Scientist: Which surface of the target, an SH3 domain-containing protein from Streptomyces, does this antibody Fv cover? Here are the sequences.

Target: MKSVVRRRGAIVAALSAGALALATGNASAANALIHVTSGAGAGVYNTTHTRFGKVGIPDLGFGDAIVADCWDRGDNLSNHGNVWYHTVSERYTAGTGQELFVTGWTYGAYVDGNEAFHSGDIPEC

Starting design: VH: QVQLVQSGAEVKKPGASVKVSCKAFGYTFTKYYMHWVRQAPGQGLEWVGWINPGIDYTRYAQKFQGRVTMTRDTSISTAYMELSRLRSDDTAVYYCARGLRKYYPNAFAYWGQGTMVTVSS VL: DIQMTQSPSSVSASVGDRVTIACQASQSLYNYLNWYQQRPGKAPQLLIYKASTLHSGVPSRFSGSGSGTDFTLTINSLQPEDFATYYCQQFVTIPPTFGGGTKLEIK

A model of the two together, with the target as the first chain:
């Protein structure tokens, strides 16, 4: 069976399997609070390509969270895919409790295993 | 070229509300954060809040929480700031300002001309 | 809230002078400090972002430096159009906050 649905910002339709839900009015258009559920440690990077370095704030760990507004493609780290979240803010909930607004990019697999991407919680950039 | 055009000056009594508009030109309105910043006469700059108009995401400075609402109409590329329960110390010029880049909203690169809001009895 | 302290609050200078304006934050901004110029009756204009990067169209006589809590704006060879008020601004935490301003006046 080929891909089941193409997203076009259309009304929500039921999906069968592996395909993302088509949300009415594109529900993924809102900023998402994404809990860090991976134990890998998520760095905040200047771009979606790690060679350009981190922005210089602490990595996010399990129990922390980010607010993201879109996703884009970038480096594929350790064969875990190429999905990166554009990160608007960082909540160090498991640590200091501080929220920072240093914008950057976090590797979706090291944040939540790409769950927000697969669920359509944020749009493509 | 990016341009932000704001609504005209307002005179209000204490306790009223004001709604300032900011119409965007020359860029994709839904792709950039819009900030609201005010300046009381002879004073410095104070951030009121921001909106991401593409996803209707807002954050407000704590001192305005409960009195400010930021909205937008994407069909006419216009952002709005409504401030309620006005008092004399809300007298200021209110600016809208767009973030520098789509993925870097933390610097305020393009500013509207400002809207003077005067609150007096 | 991050407190932003600018010094001096005002400075008198002549065309051609070199002027240095300081900005101090109550906690680390890393390098996320911006500078704005505001001429009387006008909206602010972005000069520098991320401490030292000139915004498009800003003359090279403007420069920024610093990191952490201490930042400096330098204007080399002042021109008549540079007489304005200058603000530093952080956006590492909400609310983003501005310094109190430095008014640069003609001597």
């Amino acid at each position: 069976m080929k891909s089941v649905v193409r997203r076009r910002g259309a009304i929500v339709a039921a999906l069968s399997a592996g395909a993302l839900a088509l949300a009415t009015g594109n529900a993924s258009a809102a900023n998402a609070l994404i809990h860090v559920t991976s134990g890998a440690g998520a760095g905040v990077y200047n771009t979606t390509h790690t060679r350009f370095g981190k922005v210089g704030i602490p990595d996010l760990g399990f129990g922390d969270a980010i607010v993201a507004d879109c996703w884009d493609r970038g480096d594929n780290l350790s064969n875990h895919g190429n999905v990166w979240y554009h990160t608007v803010s960082e909540r160090y909930t498991a640590g200091t409790g501080q929220e920072l607004f240093v914008t950057g990019w976090t590797y979706g697999a090291y944040v939540d295993g790409n769950e927000a991407f697969h669920s359509g919680d944020i749009p493509e950039c | 070229q990016v341009q932000l055009v704001q609504s005209g000056a307002e005179v209000k009594k204490p306790g009223a509300s004001v709604k300032v508009s900011c119409k965007a030109f020359g860029y994709t309105f839904t792709k950039y954060y819009m900030h609201w910043v005010r300046q009381a006469p002879g004073q410095g700059l104070e951030w009121v809040g921001w909106i991401n108009p593409g996803i209707d995401y807002t954050r407000y400075a704590q001192k305005f929480q409960g009195r400010v609402t930021m909205t937008r109409d994407t069909s006419i590329s216009t952002a709005y700031m409504e401030l309620s329960r006005l008092r004399s110390d809300d007298t200021a010029v209110y600016y809208c300002a767009r973030g520098l880049r789509k993925y870097y909203p933390n610097a305020f690169a393009y500013w509207g001309q400002g809207t003077m809001v005067t609150v007096s009895s | 809230d991050i407190q932003m302290t600018q010094s001096p609050s005002s400075v008198s200078a002549s065309v051609g002078d070199r002027v240095t304006i300081a900005c101090q934050a109550s906690q680390s901004l890393y390098n996320y400090l911006n500078w704005y110029q505001q001429r009387p009756g006008k909206a602010p204009q972005l000069l520098i972002y991320k401490a030292s990067t000139l915004h498009s169209g800003v003359p090279s006589r403007f420069s920024g430096s610093g990191s952490g809590t201490d930042f400096t704006l330098t204007i080399n060879s002042l021109q008549p159009e540079d007489f304005a008020t200058y603000y530093c601004q952080q956006f590492v935490t909400i609310p983003p906050t501005f310094g109190g301003g430095t008014k640069l006046e003609i001597k």

Colleague: It covers a patch of strands and loops around Phe101, which meets heavy-chain (HC) Trp50 and light-chain (LC) Phe91 and Ile94. LC Val92 makes a backbone hydrogen bond to Phe101, LC Tyr30 rests on Gly56 and Ile57, and HC CDR2 lies against Ala30 and Asn31. Numbering is sequential along each chain, and residues without a chain label are the target's. Every structure and binding effect here is computed rather than measured.

Scientist: Does the HC Tyr57→Glu variant retain less affinity than the starting design?

Colleague: No, it is predicted to hold more, and becomes the reference, our best design so far. The tyrosine leans on Asn31, whereas the glutamate has no lasting partner. The pose shifts, and HC Tyr103 trades Cys70 and His86 for Ala30 and Asn31, so the benefit may be indirect.

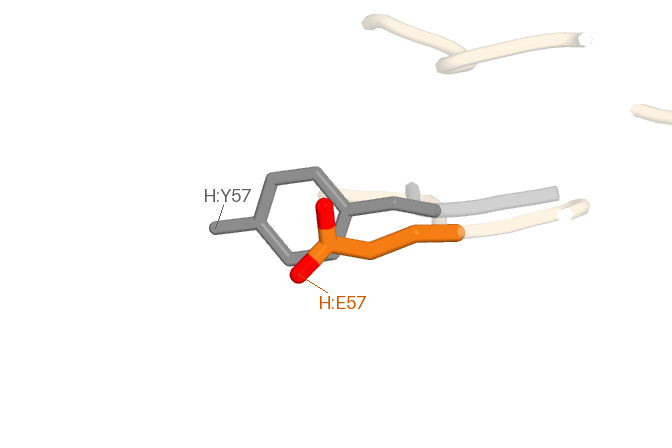
HC Tyr57→Glu, with the old side chain in gray overlaid on the new pose in orange; target residues, blue in close-ups, are too distant to appear here. Each close-up shows one of several predicted models, with close polar atoms joined by dashes; only those that persist from model to model count as bonds in the text.

Scientist: Imagine a version differing from the reference only by LC Lys50→Arg/Phe91→Val. How does its affinity compare?

Colleague: Predicted affinity is far lower, so the reference stays. The lysine only grazes Thr103, and the phenylalanine Phe101. The variant cannot be placed reliably, so contacts neither explain the loss nor single out a substitution.

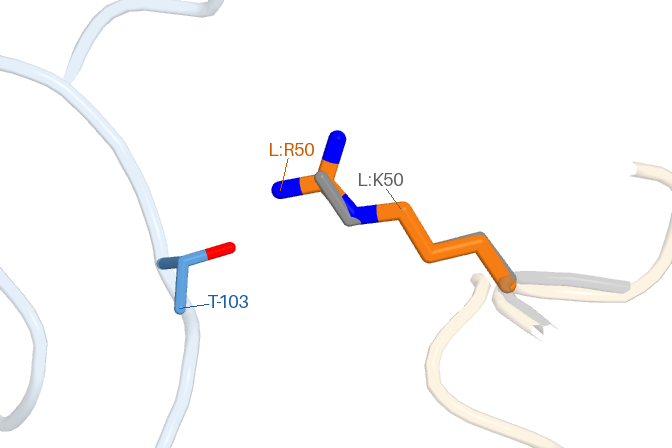
LC Lys50→Arg near target Thr103, with the variant overlaid on the earlier pose.

Scientist: How would you characterise the impact of HC Tyr104→Ser on the bound state?

Colleague: The modelled bound state is stabilised, and the serine is kept. In HC CDR3, the tyrosine lies against Val88 and Thr103; serine still touches Thr103 and adds a hydrogen bond to it. A small hydroxyl side chain may fit better there. The binder also resettles, bringing LC Tyr30 onto Pro58 and LC Val92 onto Leu100, while HC Tyr103 leaves Ala30 and Asn31.

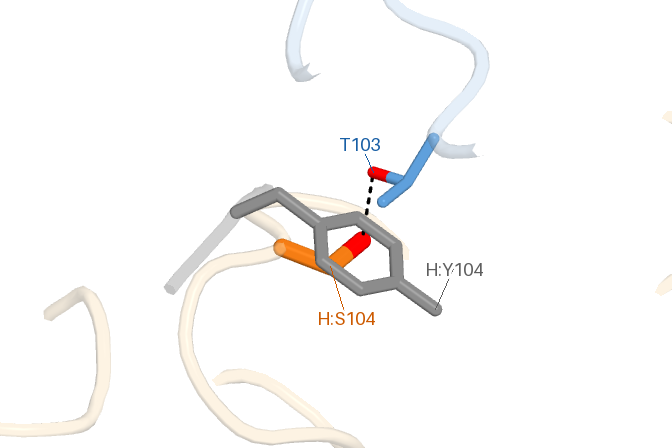
HC Tyr104→Ser beside target Thr103, with the old binder overlaid on the new pose.

Scientist: Does HC Gly54→Arg/LC Val92→Ile leave less affinity than the reference has?

Colleague: No, it is expected to give more, and both substitutions carry forward. Arginine hydrogen-bonds to Asn31, where glycine has no stable contact. Isoleucine keeps the Leu100 contact and the backbone bond to Phe101, and with one more carbon also reaches Val102. Either or both could supply the gain.

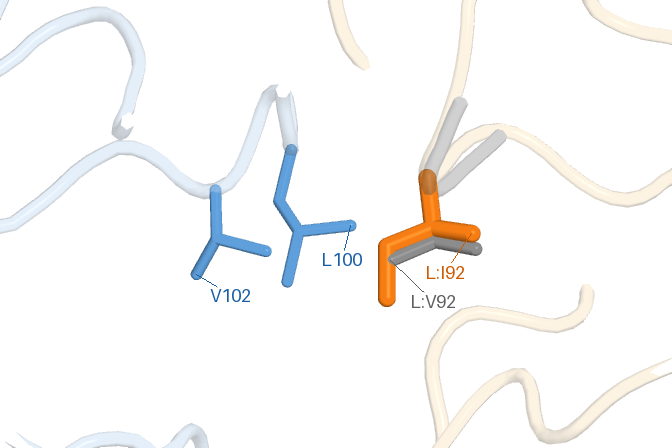
LC Val92→Ile with target Leu100 and Val102.

Scientist: Suppose the next step changes only HC Arg54→Ala/Lys102→Gly. Where does affinity stand?

Colleague: Far below the reference, by prediction. Alanine gives up the Asn31 hydrogen bond and merely brushes Ser28, and HC Ile55 leaves Ala29, although HC Tyr33 picks up Asn31 and HC Tyr103 meets Asp69. Neither residue at HC 102 holds a steady contact, but glycine might loosen the loop. The two effects cannot be separated.

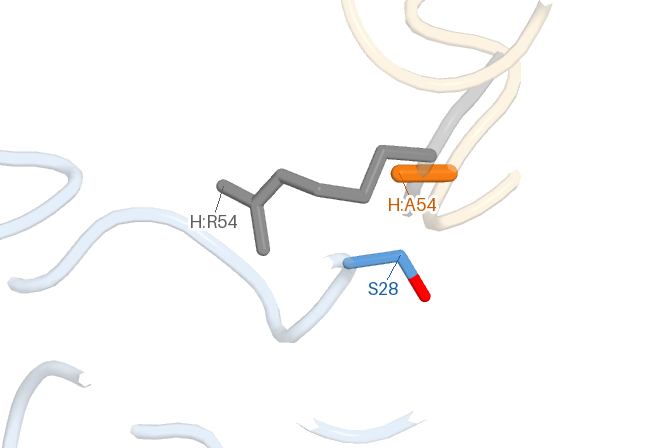
HC Arg54→Ala near target Ser28, with the old binder overlaid on the new pose.

Scientist: What does HC Ile55→Gly do to the bound state?

Colleague: It is predicted to destabilise it, so isoleucine stays. That side chain covers Ala29 and Ala30, while glycine makes no lasting contact. The likely cost is the lost nonpolar packing against those small residues.

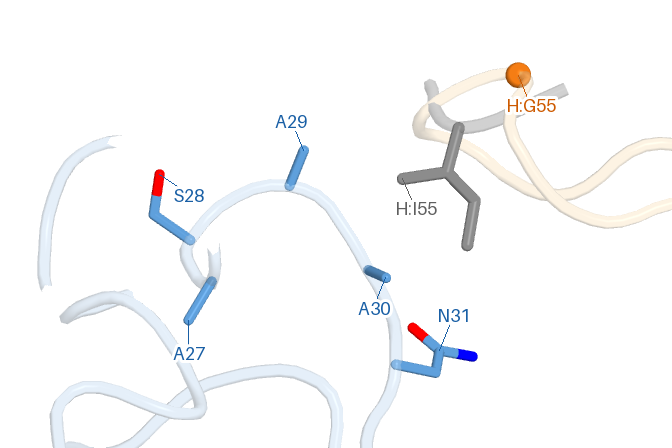
HC Ile55→Gly beside the target stretch from Ala27 to Asn31.

Scientist: Does the LC Ile94→Asn variant retain less affinity?

Colleague: Yes, far less in the prediction, and it is dropped. Both side chains touch Phe101, and LC Phe91 even gains contact with it, so contacts alone don't explain the fall. Plausibly, a polar amide pays to shed water and gets little back from an aromatic ring.

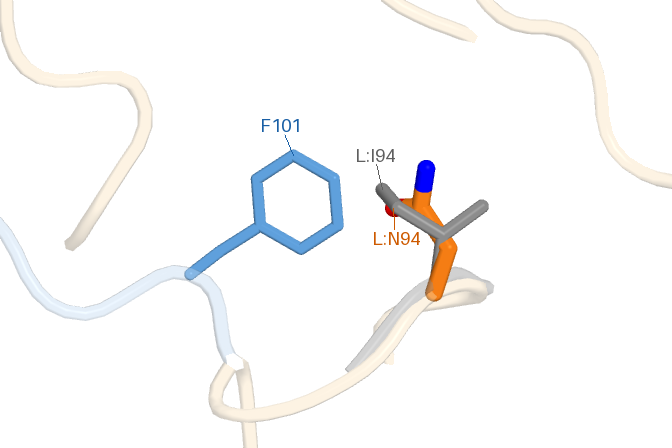
LC Ile94→Asn with target Phe101.

Scientist: Picture the reference with just HC Arg54→Tyr. How does that compare?

Colleague: Its computed affinity is lower, so arginine remains. Tyrosine loses the Asn31 hydrogen bond and only skims Arg8, Gly9 and Ala27. This step isolates the position and suggests that bulk cannot replace arginine's flexible, positively charged hydrogen-bond donor.

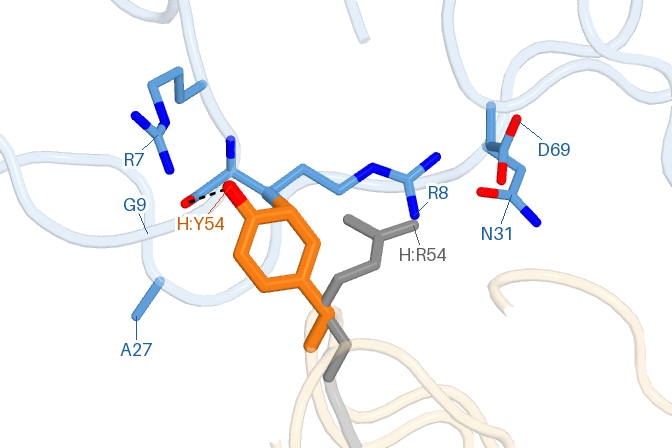
HC Arg54→Tyr with target Arg7, Arg8, Gly9, Ala27, Asn31 and Asp69.

Scientist: How does LC Tyr30→Arg affect the bound state?

Colleague: The modelled complex is strongly destabilised, and the reference stands. The ring's packing against Ile57 and Pro58 gives way to a hydrogen bond with the Val55 backbone. The pose moves, and despite new bonds elsewhere, HC Trp50 loses Phe101, HC Arg54 loses Asn31 and HC Ile55 loses Ala29. A charged group seems a poor match for this nonpolar loop surface.

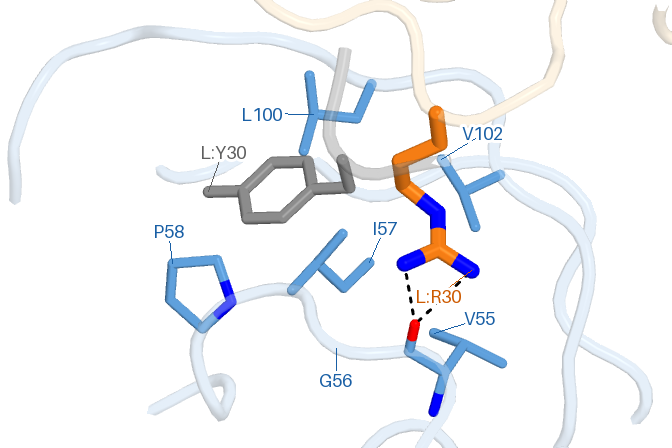
LC Tyr30→Arg with target Val55 through Pro58, Leu100 and Val102.

Scientist: Is there less affinity with LC Ile92→Phe?

Colleague: Yes, much less is predicted, so isoleucine is retained. It fits against Leu100 and Val102 while its backbone bonds to Phe101. The larger, rigid ring may crowd that arrangement, but the variant has no dependable pose to confirm it.

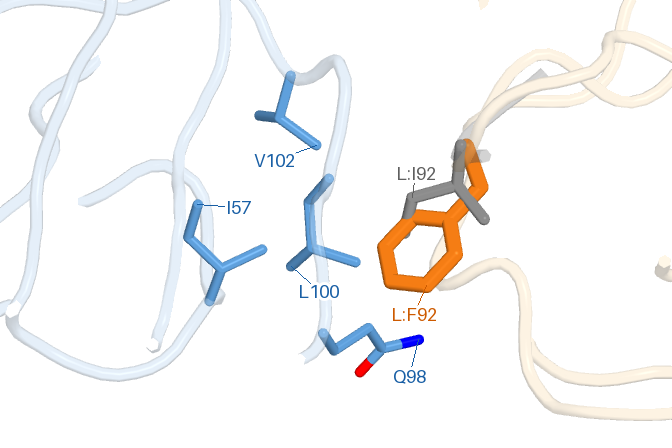
LC Ile92→Phe with target Ile57, Gln98, Leu100 and Val102.

Scientist: Imagine only HC Arg54→Asn/Ser104→Thr. What happens to affinity?

Colleague: It is expected to be lower, and neither is kept. Asparagine bonds to the Ala29 backbone instead of Asn31. Threonine touches Val88 and Thr103 but lacks serine's hydrogen bond, despite its own hydroxyl. In the shifted pose, HC Ile55 leaves Ala29 and LC Tyr30 swaps Pro58 for Gly56. Either substitution could be responsible.

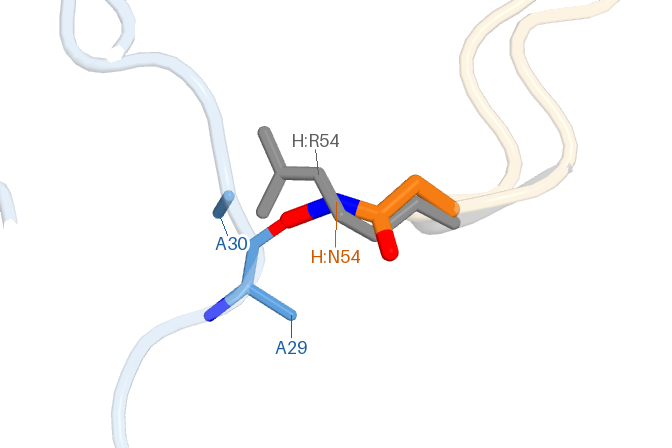
HC Arg54→Asn with target Ala29 and Ala30, the old binder overlaid on the new pose.

Scientist: And the impact of LC Tyr30→Leu on the bound state?

Colleague: It is destabilised in the prediction, so tyrosine stays. Leucine settles on Val102 rather than Ile57 and Pro58. As the binder moves, LC Tyr32 and LC Thr93 gain bonds to the target backbone, but HC Ser104 loses Thr103. Since arginine also fares worse here, the broad ring seems to offer something that neither charge nor simple hydrophobicity supplies.

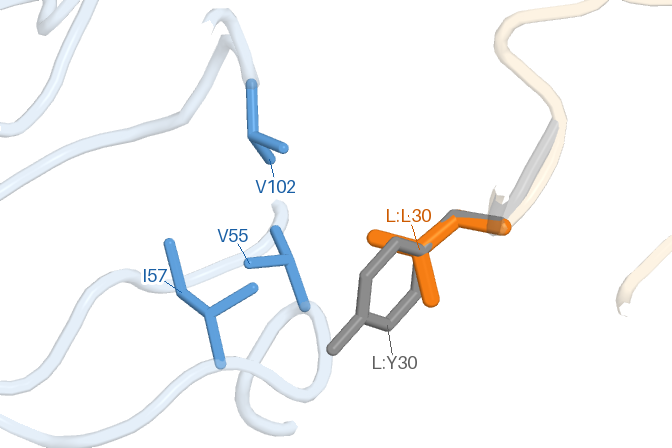
LC Tyr30→Leu with target Val55, Ile57 and Val102, the old binder overlaid on the new pose.

Scientist: Does the HC Arg54→Gly/LC Pro95→Asn variant retain less affinity?

Colleague: Yes, its computed affinity is far lower, and the reference holds. Glycine cannot make arginine's side-chain bond to Asn31. The proline has no persistent target contact, but may shape LC CDR3. With two changes and no trustworthy pose, the cause stays uncertain.

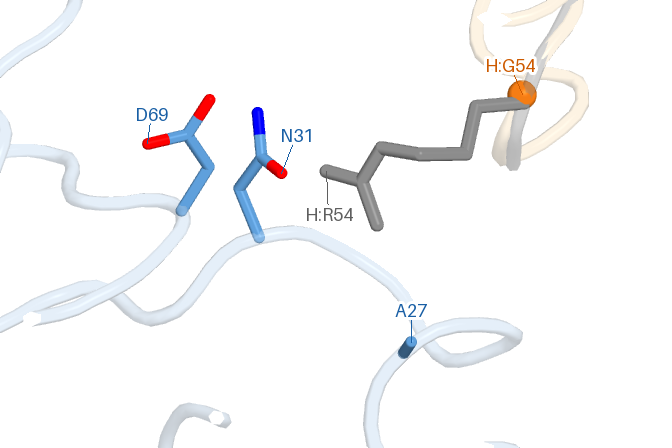
HC Arg54→Gly with target Ala27, Asn31 and Asp69, the variant overlaid on the earlier pose.

Scientist: Take a version differing only by HC Tyr103→Arg. How does its affinity compare?

Colleague: Predicted affinity is higher, making this the reference. The tyrosine only brushes Asp69, His86, Val88 and Thr103. Arginine lies along Asp69, Cys70 and His86 and forms a salt bridge with Asp69, so closer packing and complementary charge probably explain the gain.

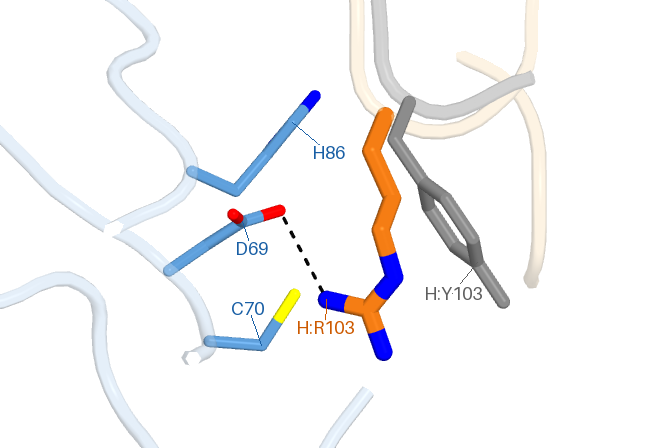
HC Tyr103→Arg with target Asp69, Cys70 and His86.

Scientist: Which design is best overall?

Colleague: That one, predicted to be far better than the start. It carries HC Gly54→Arg/Tyr57→Glu/Tyr103→Arg/Tyr104→Ser and LC Val92→Ile, and its interface is modelled with confidence.

Final design: VH: QVQLVQSGAEVKKPGASVKVSCKAFGYTFTKYYMHWVRQAPGQGLEWVGWINPRIDETRYAQKFQGRVTMTRDTSISTAYMELSRLRSDDTAVYYCARGLRKRSPNAFAYWGQGTMVTVSS VL: DIQMTQSPSSVSASVGDRVTIACQASQSLYNYLNWYQQRPGKAPQLLIYKASTLHSGVPSRFSGSGSGTDFTLTINSLQPEDFATYYCQQFITIPPTFGGGTKLEIK

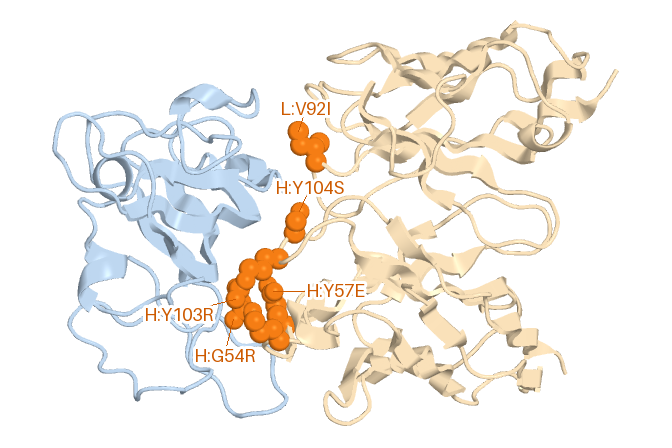
The final complex, with the target pale blue, the binder pale orange and side chains that differ from the start as orange spheres.

Scientist: So what does this target want from a binder?

Colleague: The predictions favor a nonpolar core: HC Trp50 and LC Ile94 against Phe101, and a branched aliphatic residue at LC 92 against Leu100 and Val102, its backbone bonded to Phe101. On the flanks, they favor an aromatic ring at LC 30 for Ile57 and Pro58, and a hydrophobic side chain at HC 55 for Ala30.

Polar contacts complete the fit. In the final model, HC Arg54 and HC Arg103 both form salt bridges with Asp69, the former also bonding to Asn31 and the Ala29 backbone, while the small HC Ser104 bonds to Thr103. Glutamate is preferred to tyrosine at HC 57, apparently indirectly. The predictions argue against a polar amide at LC 94, a bulky ring at LC 92 or HC 54, glycine at HC 55, and giving up the ring at LC 30.